Q: The target is the outer-membrane lipoprotein carrier protein from Terriglobia: MARFPALLGLAALMAVPSVAADDVLKHLLQTVEARYNGAKTLLVSFQEVYNGPGGRRQTESGELYLRKPGKMRWEYKTPAGKLFLSDGKQVYFYNPATNRAEKMKLRETEDMRAPLAFLLGKLDFDKDFRSYELKNESNSAATVIAVPKSDKLPYKQVQFTVNPLKGYAIERLLITSQDNGIIGFNFGAEQMNPALSDKLFRFELPNGAQWADLTQGDGASR

The starting nanobody, numbered sequentially along its chain, is: QVQLQESGGGLVQPGGSLRLSCAASGFTVSFYTMSWVRQAPGEGREWVSSIMWFMGSTYYADSVKGRFTIARDNVKNTLYLLMDSLKSDDTAVYYCARRDGSKKKYTSWGQGTQVTVSS

Modelled complex:
């Protein structure tokens, strides 16, 4: 295979930008890991953009409260009153349009929130993703396109954009689902390790709301 | 070979309740945005409800809000529509459908189940 080593040698010379990009990518990933793995609590504003029913663009927003491990509160302002909450064991969904609440065990929601696993536990890029592409968009925006190791997930690609001038904070996520749909997040006003009340992570059924029977799947309910 | 099979329809009195089921094979229901769509006699298809794969967000047409609940069971790979306070206007064939995010259309449909609310 003498021609193979010669081609690899030539490719190595042509890989100078690849080597530099690999070092920049490695630093970026390690810095992002250190930032989010060092947080016990987090408060961040979010905007969520996706195609809803009938393909109509939907824009939702609110505040995200996080307490590791496993506790989070997605408190929506648009639409007002919508809530997604984990108390560390159970996940609760509240839909103000129907005045109904649903609950599931946290472990049963893993697929629903897998692209945001870093919010609930330890971020480990080498564990979760098999390939990366780095795009430098500006001095304040670097985007990593990451492909997950597993093909048994509801998504096939995540793009995250960090701001090197703000300690590599994640400011944007784009999640490409298996059906090629896209869900986007914009994050702002991030506060690391704020003091957060335990009450934020306790679900209270709103007045007059009813539980949906998600936990049974029993044909007896009518 | 994606397949969707609806069941649970029937004849019910106004104010009554039904639970529709949609058994799915050939794909994982929880990975897709799933919808219920209905068609009354002589009418076009009307979107009823959707559940997204991401965060389990649910959406309802104004005509069914507060009366209908969409749900899924990931172990059984099954989509449900829980229908309460049924009205004669709810009489239709109900279909479950899988959305194609790239086409922004439904690309997989079941054969439907008839719901009749006696008048």
């Amino acid at each position: 295979m003498a021609r193979f080593p010669a081609l690899l040698g030539l490719a190595a010379l042509m890989a100078v930008p690849s080597v530099a990009a690999d070092d920049v990518l490695k630093h970026l990933l390690q810095t992002v890991e250190a930032r989010y793995n060092g947080a016990k609590t987090l408060l961040v504003s979010f905007q969520e953009v996706y195609n809803g029913p009938g393909g109509r663009r939907q824009t939702e927003s609110g505040e995200l409260y996080l307490r590791k491990p496993g506790k989070m509160r997605w408190e929506y302002k648009t639409p007002a009153g919508k809530l997604f909450l984990s108390d560390g064991k159970q996940v609760y969904f509240y839909n103000p349009a129907t005045n109904r609440a649903e609950k599931m065990k946290l472990r049963e929601t893993e697929d629903m929130r897998a692209p945001l696993a870093f919010l609930l536990g330890k971020l480990d890029f080498d564990k979760d993703f098999r390939s990366y592409e780095l795009k430098n968009e500006s001095n304040s925006a670097a985007t990593v396109i990451a492909v997950p190791k597993s093909d048994k997930l509801p998504y096939k690609q995540v793009q995250f954009t960090v701001n090197p001038l703000k300690g590599y904070a994640i400011e944007r996520l784009l999640i490409t689902s298996q059906d090629n749909g896209i869900i986007g997040f914009n994050f702002g006003a991030e506060q690391m390790n704020p003091a957060l009340s335990d009450k934020l992570f306790r679900f209270e059924l709103p007045n007059g709301a009813q539980w949906a029977d998600l936990t049974q799947g029993d044909g007896a309910s009518r | 070979q994606v397949q969707l099979q609806e069941s649970g329809g029937g004849l019910v009195q106004p104010g009554g309740s039904l639970r529709l089921s949609c058994a799915a094979s050939g794909f994982t229901v929880s990975f897709y945005t799933m919808s219920w769509v209905r068609q009354a006699p002589g009418e076009g298809r009307e979107w009823v409800s959707s559940i997204m794969w991401f965060m389990g967000s649910t959406y309802y047409a104004d005509s069914v809000k507060g009366r209908f609940t969409i749900a899924r069971d990931n172990v059984k790979n099954t989509l449900y529509l829980l229908m309460d306070s049924l009205k004669s206007d709810d009489t239709a064939v109900y279909y479950c459908a899988r959305r194609d995010g790239s086409k922004k259309k439904y690309t997989s449909w079941g054969q439907g189940t008839q719901v009749t609310v006696s008048s």

A: All structures and binding effects described here are predictions, and none has been measured.

Q: The first candidate changes the binder with S50→R and D100→E. How does it fare?

A: It underperforms badly in silico. Binder S50, in CDR2, originally rests against target P53, while D100, in CDR3, only grazes target D179. The candidate has no reliable modelled pose. Arginine may crowd the proline, but the two changes cannot be separated.

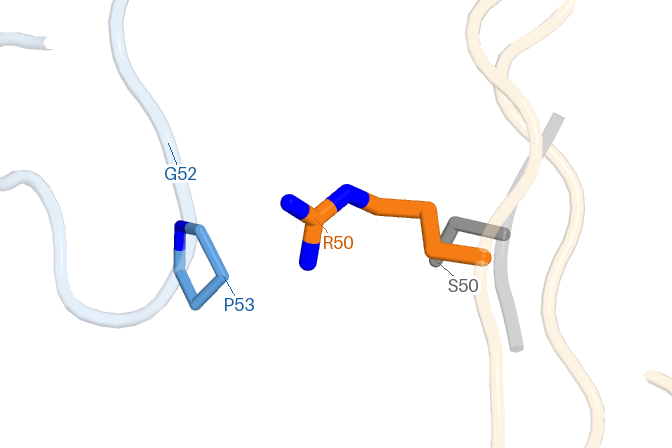
Binder S50→R beside target G52 and P53, with the old side chain gray, the new one orange and target residues blue. Here and below, any dashes link polar atoms that lie close in one sampled model; only those that persist from model to model count as bonds in the text.

Q: What about W53→R in CDR2?

A: It is predicted to impair binding severely. The tryptophan lies against target P154, I175, S177 and I183, and with arginine no convincing complex emerges. This largely nonpolar patch probably accommodates a charge poorly.

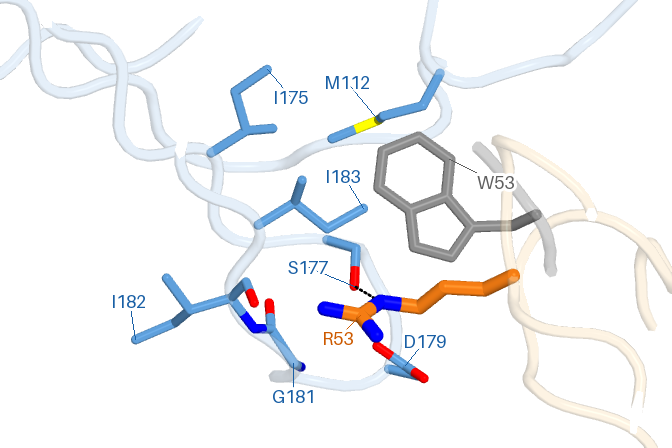
Binder W53→R among target I175, S177, D179 and I183.

Q: And M52→S, M55→I, G101→S and K104→G together?

A: That candidate underperforms in silico. In the starting CDR2, M52 touches target Y50, and M55 meets target W74 and F84. In CDR3, G101 shares a backbone hydrogen bond with target D179, and K104 touches target G55. The new pose is uncertain, so lost methionine packing is only one possible cause.

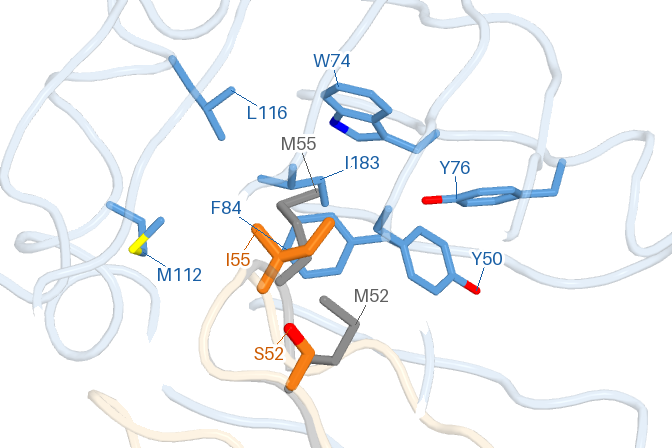
Binder M55→I and M52→S near target Y50, W74 and F84.

Q: What does S50→I do?

A: Predicted binding is about the same, so the starting design remains the current lead. Isoleucine sits against target P53 as serine does, suggesting room for a modest nonpolar side chain but no reward for it.

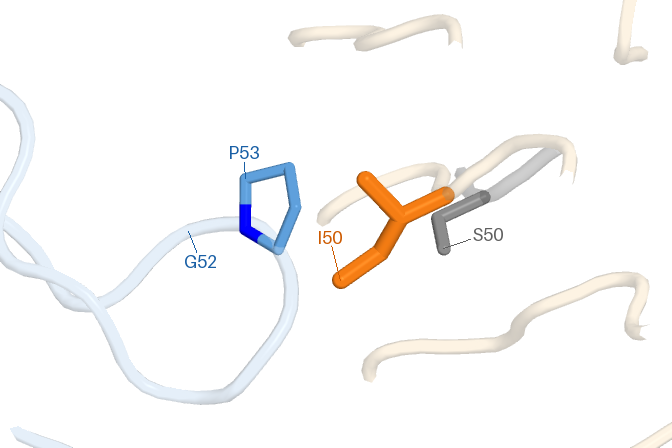
Binder S50→I next to target G52 and P53.

Q: How does G101→Y in CDR3 compare?

A: It outperforms the starting design in silico and becomes the current lead. Tyrosine keeps glycine's backbone bond to target D179, adds hydrogen bonds to the backbone of target N51 and G52, and nestles against these residues and G181. Its large ring and polar tip seem to bridge two stretches of the target. Binder T33 also gains hydrogen bonds to target D179.

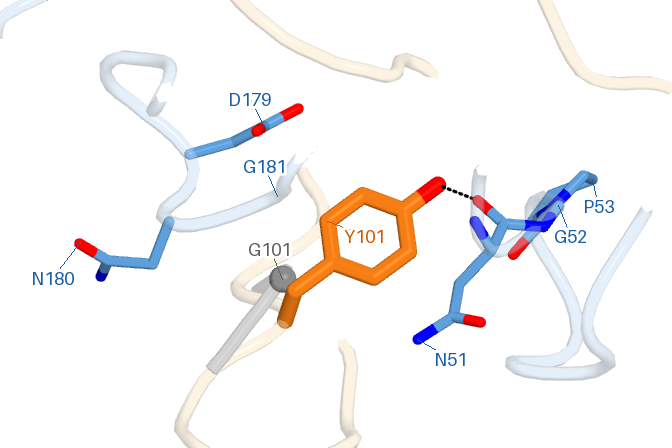
Binder G101→Y with target N51, G52, D179 and G181.

Q: What happens with F54→I and Y101→T?

A: The pair is predicted to impair binding. In CDR2, I54 keeps contact with target I183 and F185 but loses L116. Binder T101 still bonds to target D179 but no longer reaches N51 or G52. Both smaller side chains cover less surface, and either could be responsible.

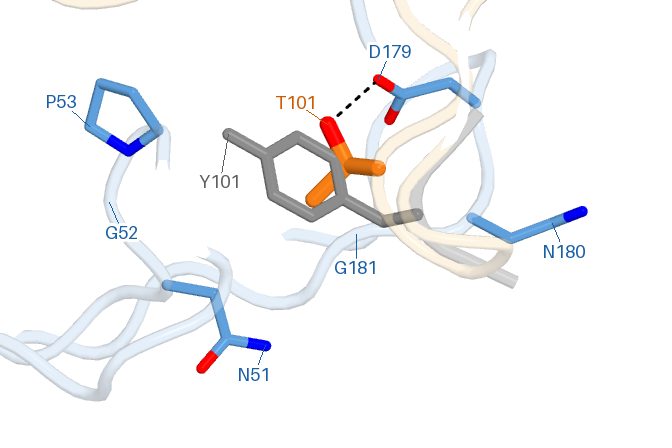
Binder Y101→T with target N51, G52, D179 and G181.

Q: And S57→I in CDR2?

A: It roughly matches the current lead in silico and is not kept. Serine only brushes target K82, whereas isoleucine leans on target Y50, a contact that brings no evident gain alone.

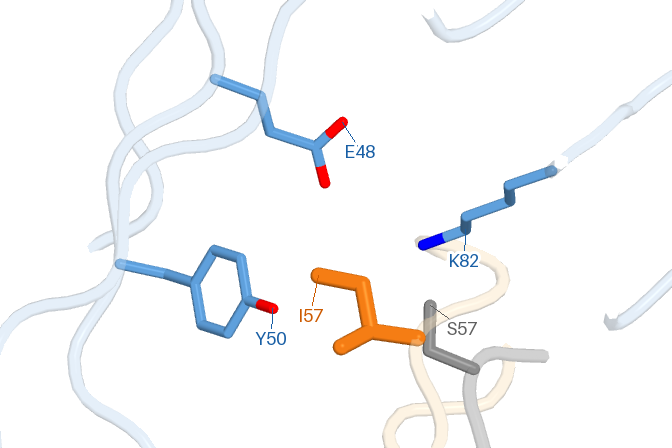
Binder S57→I near target E48, Y50 and K82.

Q: What comes of D100→N with Y101→G?

A: Predicted binding is greatly impaired. Binder position 100 gives up a hydrogen bond to target N180, and glycine retains only the backbone bond to target D179. Binder S102 also loses its bond to target N180. Removing the tyrosine bridge probably hurts, and the asparagine may add to the cost.

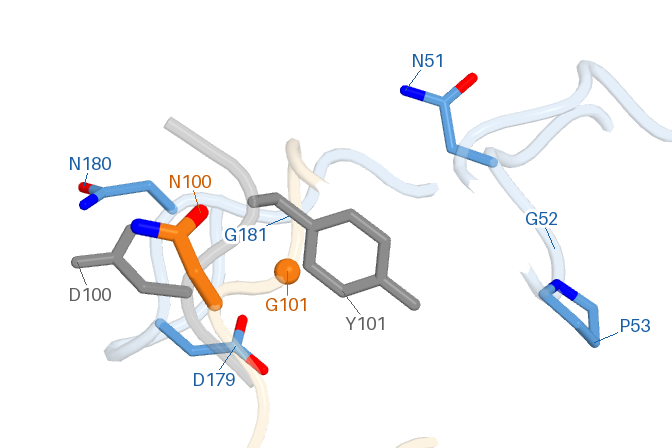
Binder Y101→G and D100→N with target N51, G52, D179 and N180.

Q: How about F31→P in CDR1 with F54→L?

A: This candidate underperforms in silico. Binder F31 spans target K152, L153, P154 and Q178, while proline reaches only P154. Binder L54 trades target L116 for P115, keeping I183 and F185. The pose also shifts, and binder Y101 loses target N51, so the cause may extend beyond the changed sites.

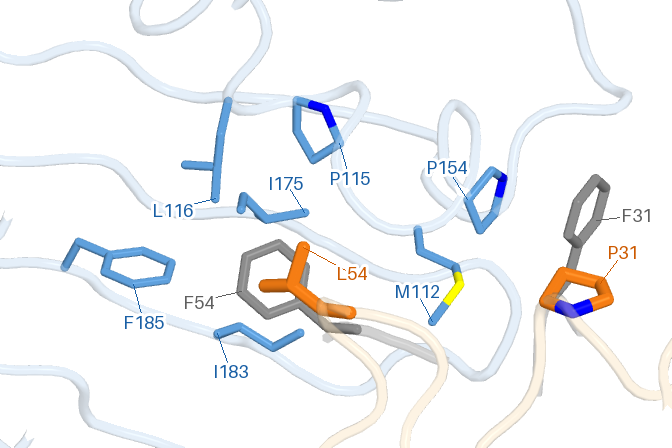
Binder F54→L and F31→P among target P115, L116, P154, I183 and F185.

Q: What if CDR1 takes F31→E and Y32→Q?

A: Predicted binding hardly moves, and the current lead stays. Glutamate keeps contact with target P154 but sits near the like-charged D111. Glutamine loses the tyrosine's contacts with target Q178 and D179. Binder W47 and M52 gain packing elsewhere, but the contacts do not clearly explain this tolerance.

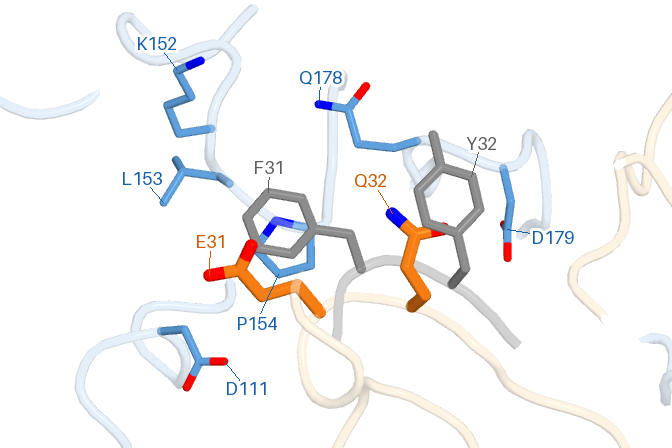
Binder F31→E and Y32→Q near target D111, P154, Q178 and D179.

Q: The next candidate combines T28→R, M55→R, S57→I and R99→Y. What is the result?

A: It is predicted to improve binding, and all four changes carry forward. Where methionine lay against target W74 and F84, binder R55 keeps F84, forms a salt bridge with target E48 and hydrogen-bonds to target Y76. Arginine's long stem and charged tip plausibly suit this aromatic site with an acid alongside.

Binder I57 meets target Y50, and Y99 in CDR3 replaces glancing contacts with packing against target P53. In CDR1, R28 approaches the like-charged target K152, where threonine had no stable contact. The pose shifts too, so no single change can take the credit.

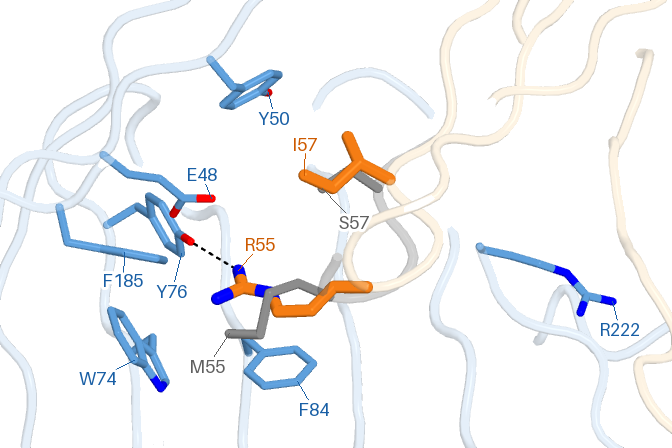
Binder M55→R and S57→I with target E48, Y50, Y76 and F84.

Q: What does W53→F do?

A: It performs about as well as the current lead in silico and is not adopted. Phenylalanine loses target I175 but keeps S177, G181, I182 and I183. Given the earlier arginine result, this patch appears to need a nonpolar ring more than tryptophan specifically.

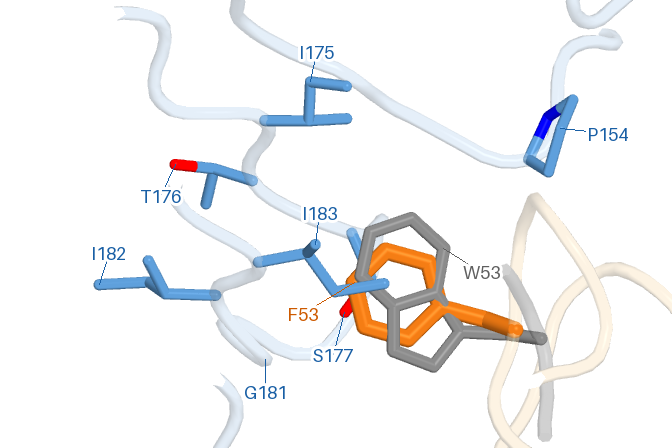
Binder W53→F among target I175, S177, G181, I182 and I183.

Q: And T33→I, M52→A, R55→G and Y101→S?

A: Together they underperform by a wide margin in silico, with no dependable pose. In the current lead, T33 in CDR1 touches target P53, M52 touches target Y50, R55 pairs with target E48, and Y101 links target N51 and D179. Shrinking the last three probably strips away much of the interface, though their individual shares are unknown.

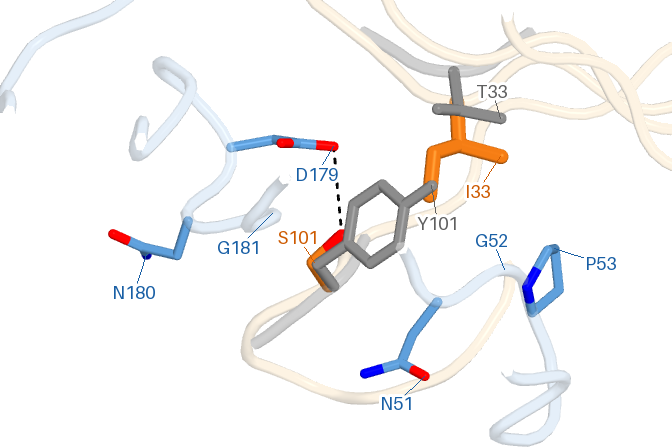
Binder Y101→S and T33→I near target N51, P53 and D179.

Q: What about R28→T, R55→M, Y99→R and Y101→S?

A: They are predicted to impair binding sharply. Binder M55 returns to target W74 and F84 without the bonds to E48 and Y76. Binder R99 only skims the target loop around P53, and S101 holds target D179 but loses N51 and G181. Binder T28 removes the charge near target K152, yet in the shifted pose any relief appears outweighed.

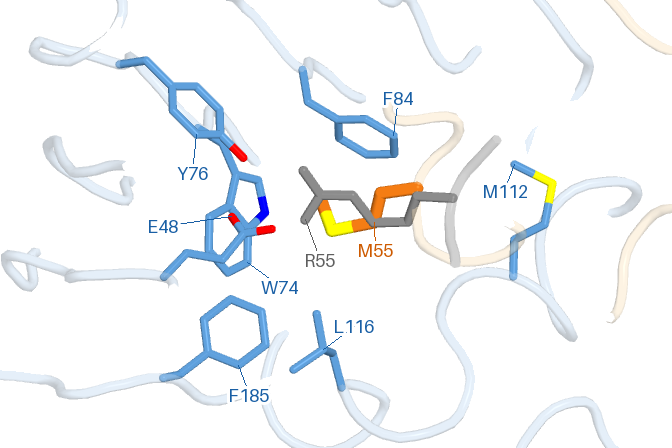
Binder R55→M with target E48, W74, Y76 and F84.

Q: How do I57→Y and K103→S fare?

A: This candidate outperforms the current lead in silico and replaces it. Binder Y57 keeps isoleucine's contact with target Y50, adds packing against K82 and F93, and hydrogen-bonds to target E48 and K82. Position 103, in CDR3, has no lasting target contact before or after. Tyrosine is therefore the likelier contributor, although it is not tested alone.

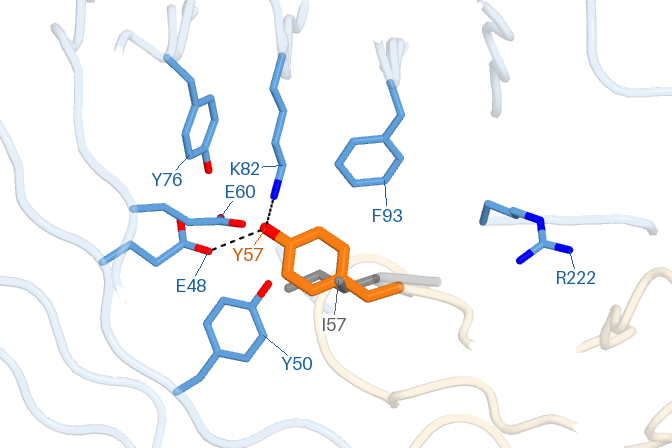
Binder I57→Y with target E48, Y50, K82 and F93.

Q: Which design is best overall?

A: The one carrying T28→R, M55→R, S57→Y, R99→Y, G101→Y and K103→S. It far outperforms the start in silico, and its interface is modelled with confidence. Its sequence is: QVQLQESGGGLVQPGGSLRLSCAASGFRVSFYTMSWVRQAPGEGREWVSSIMWFRGYTYYADSVKGRFTIARDNVKNTLYLLMDSLKSDDTAVYYCARYDYSSKKYTSWGQGTQVTVSS

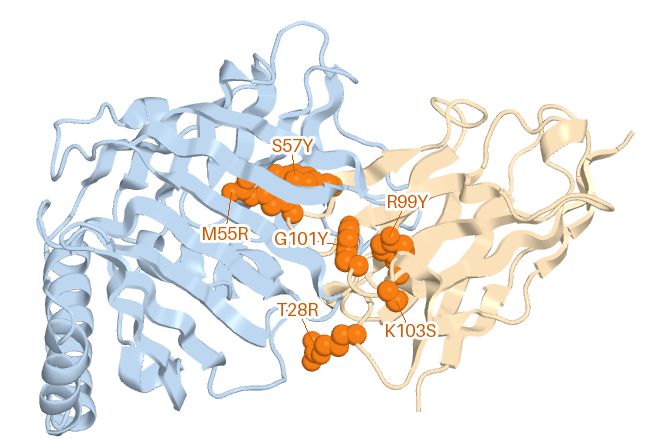
The whole final complex, with the target pale blue, the binder pale orange and side chains that differ from the start as orange spheres.

Q: What does this target want from a binder?

A: The predictions favor large side chains that both pack and make polar bonds. The clearest case is tyrosine at binder 101, spanning target N51 and D179. Arginine at 55 and tyrosine at 57 engage target E48 and its aromatic neighbors, though their support comes from combined changes.

They also favor aromatic rings at binder 53 and 54, facing the nonpolar surface around target I175, I183 and F185. Binder M52 against target Y50 and D100 bonded to target N180 seem worth keeping, on less direct evidence, while binder 31 and 32 tolerate a polar pair.

The predictions argue against arginine at binder 53, possibly arginine at 50, and combinations that shrink 52, 54, 55 or 101.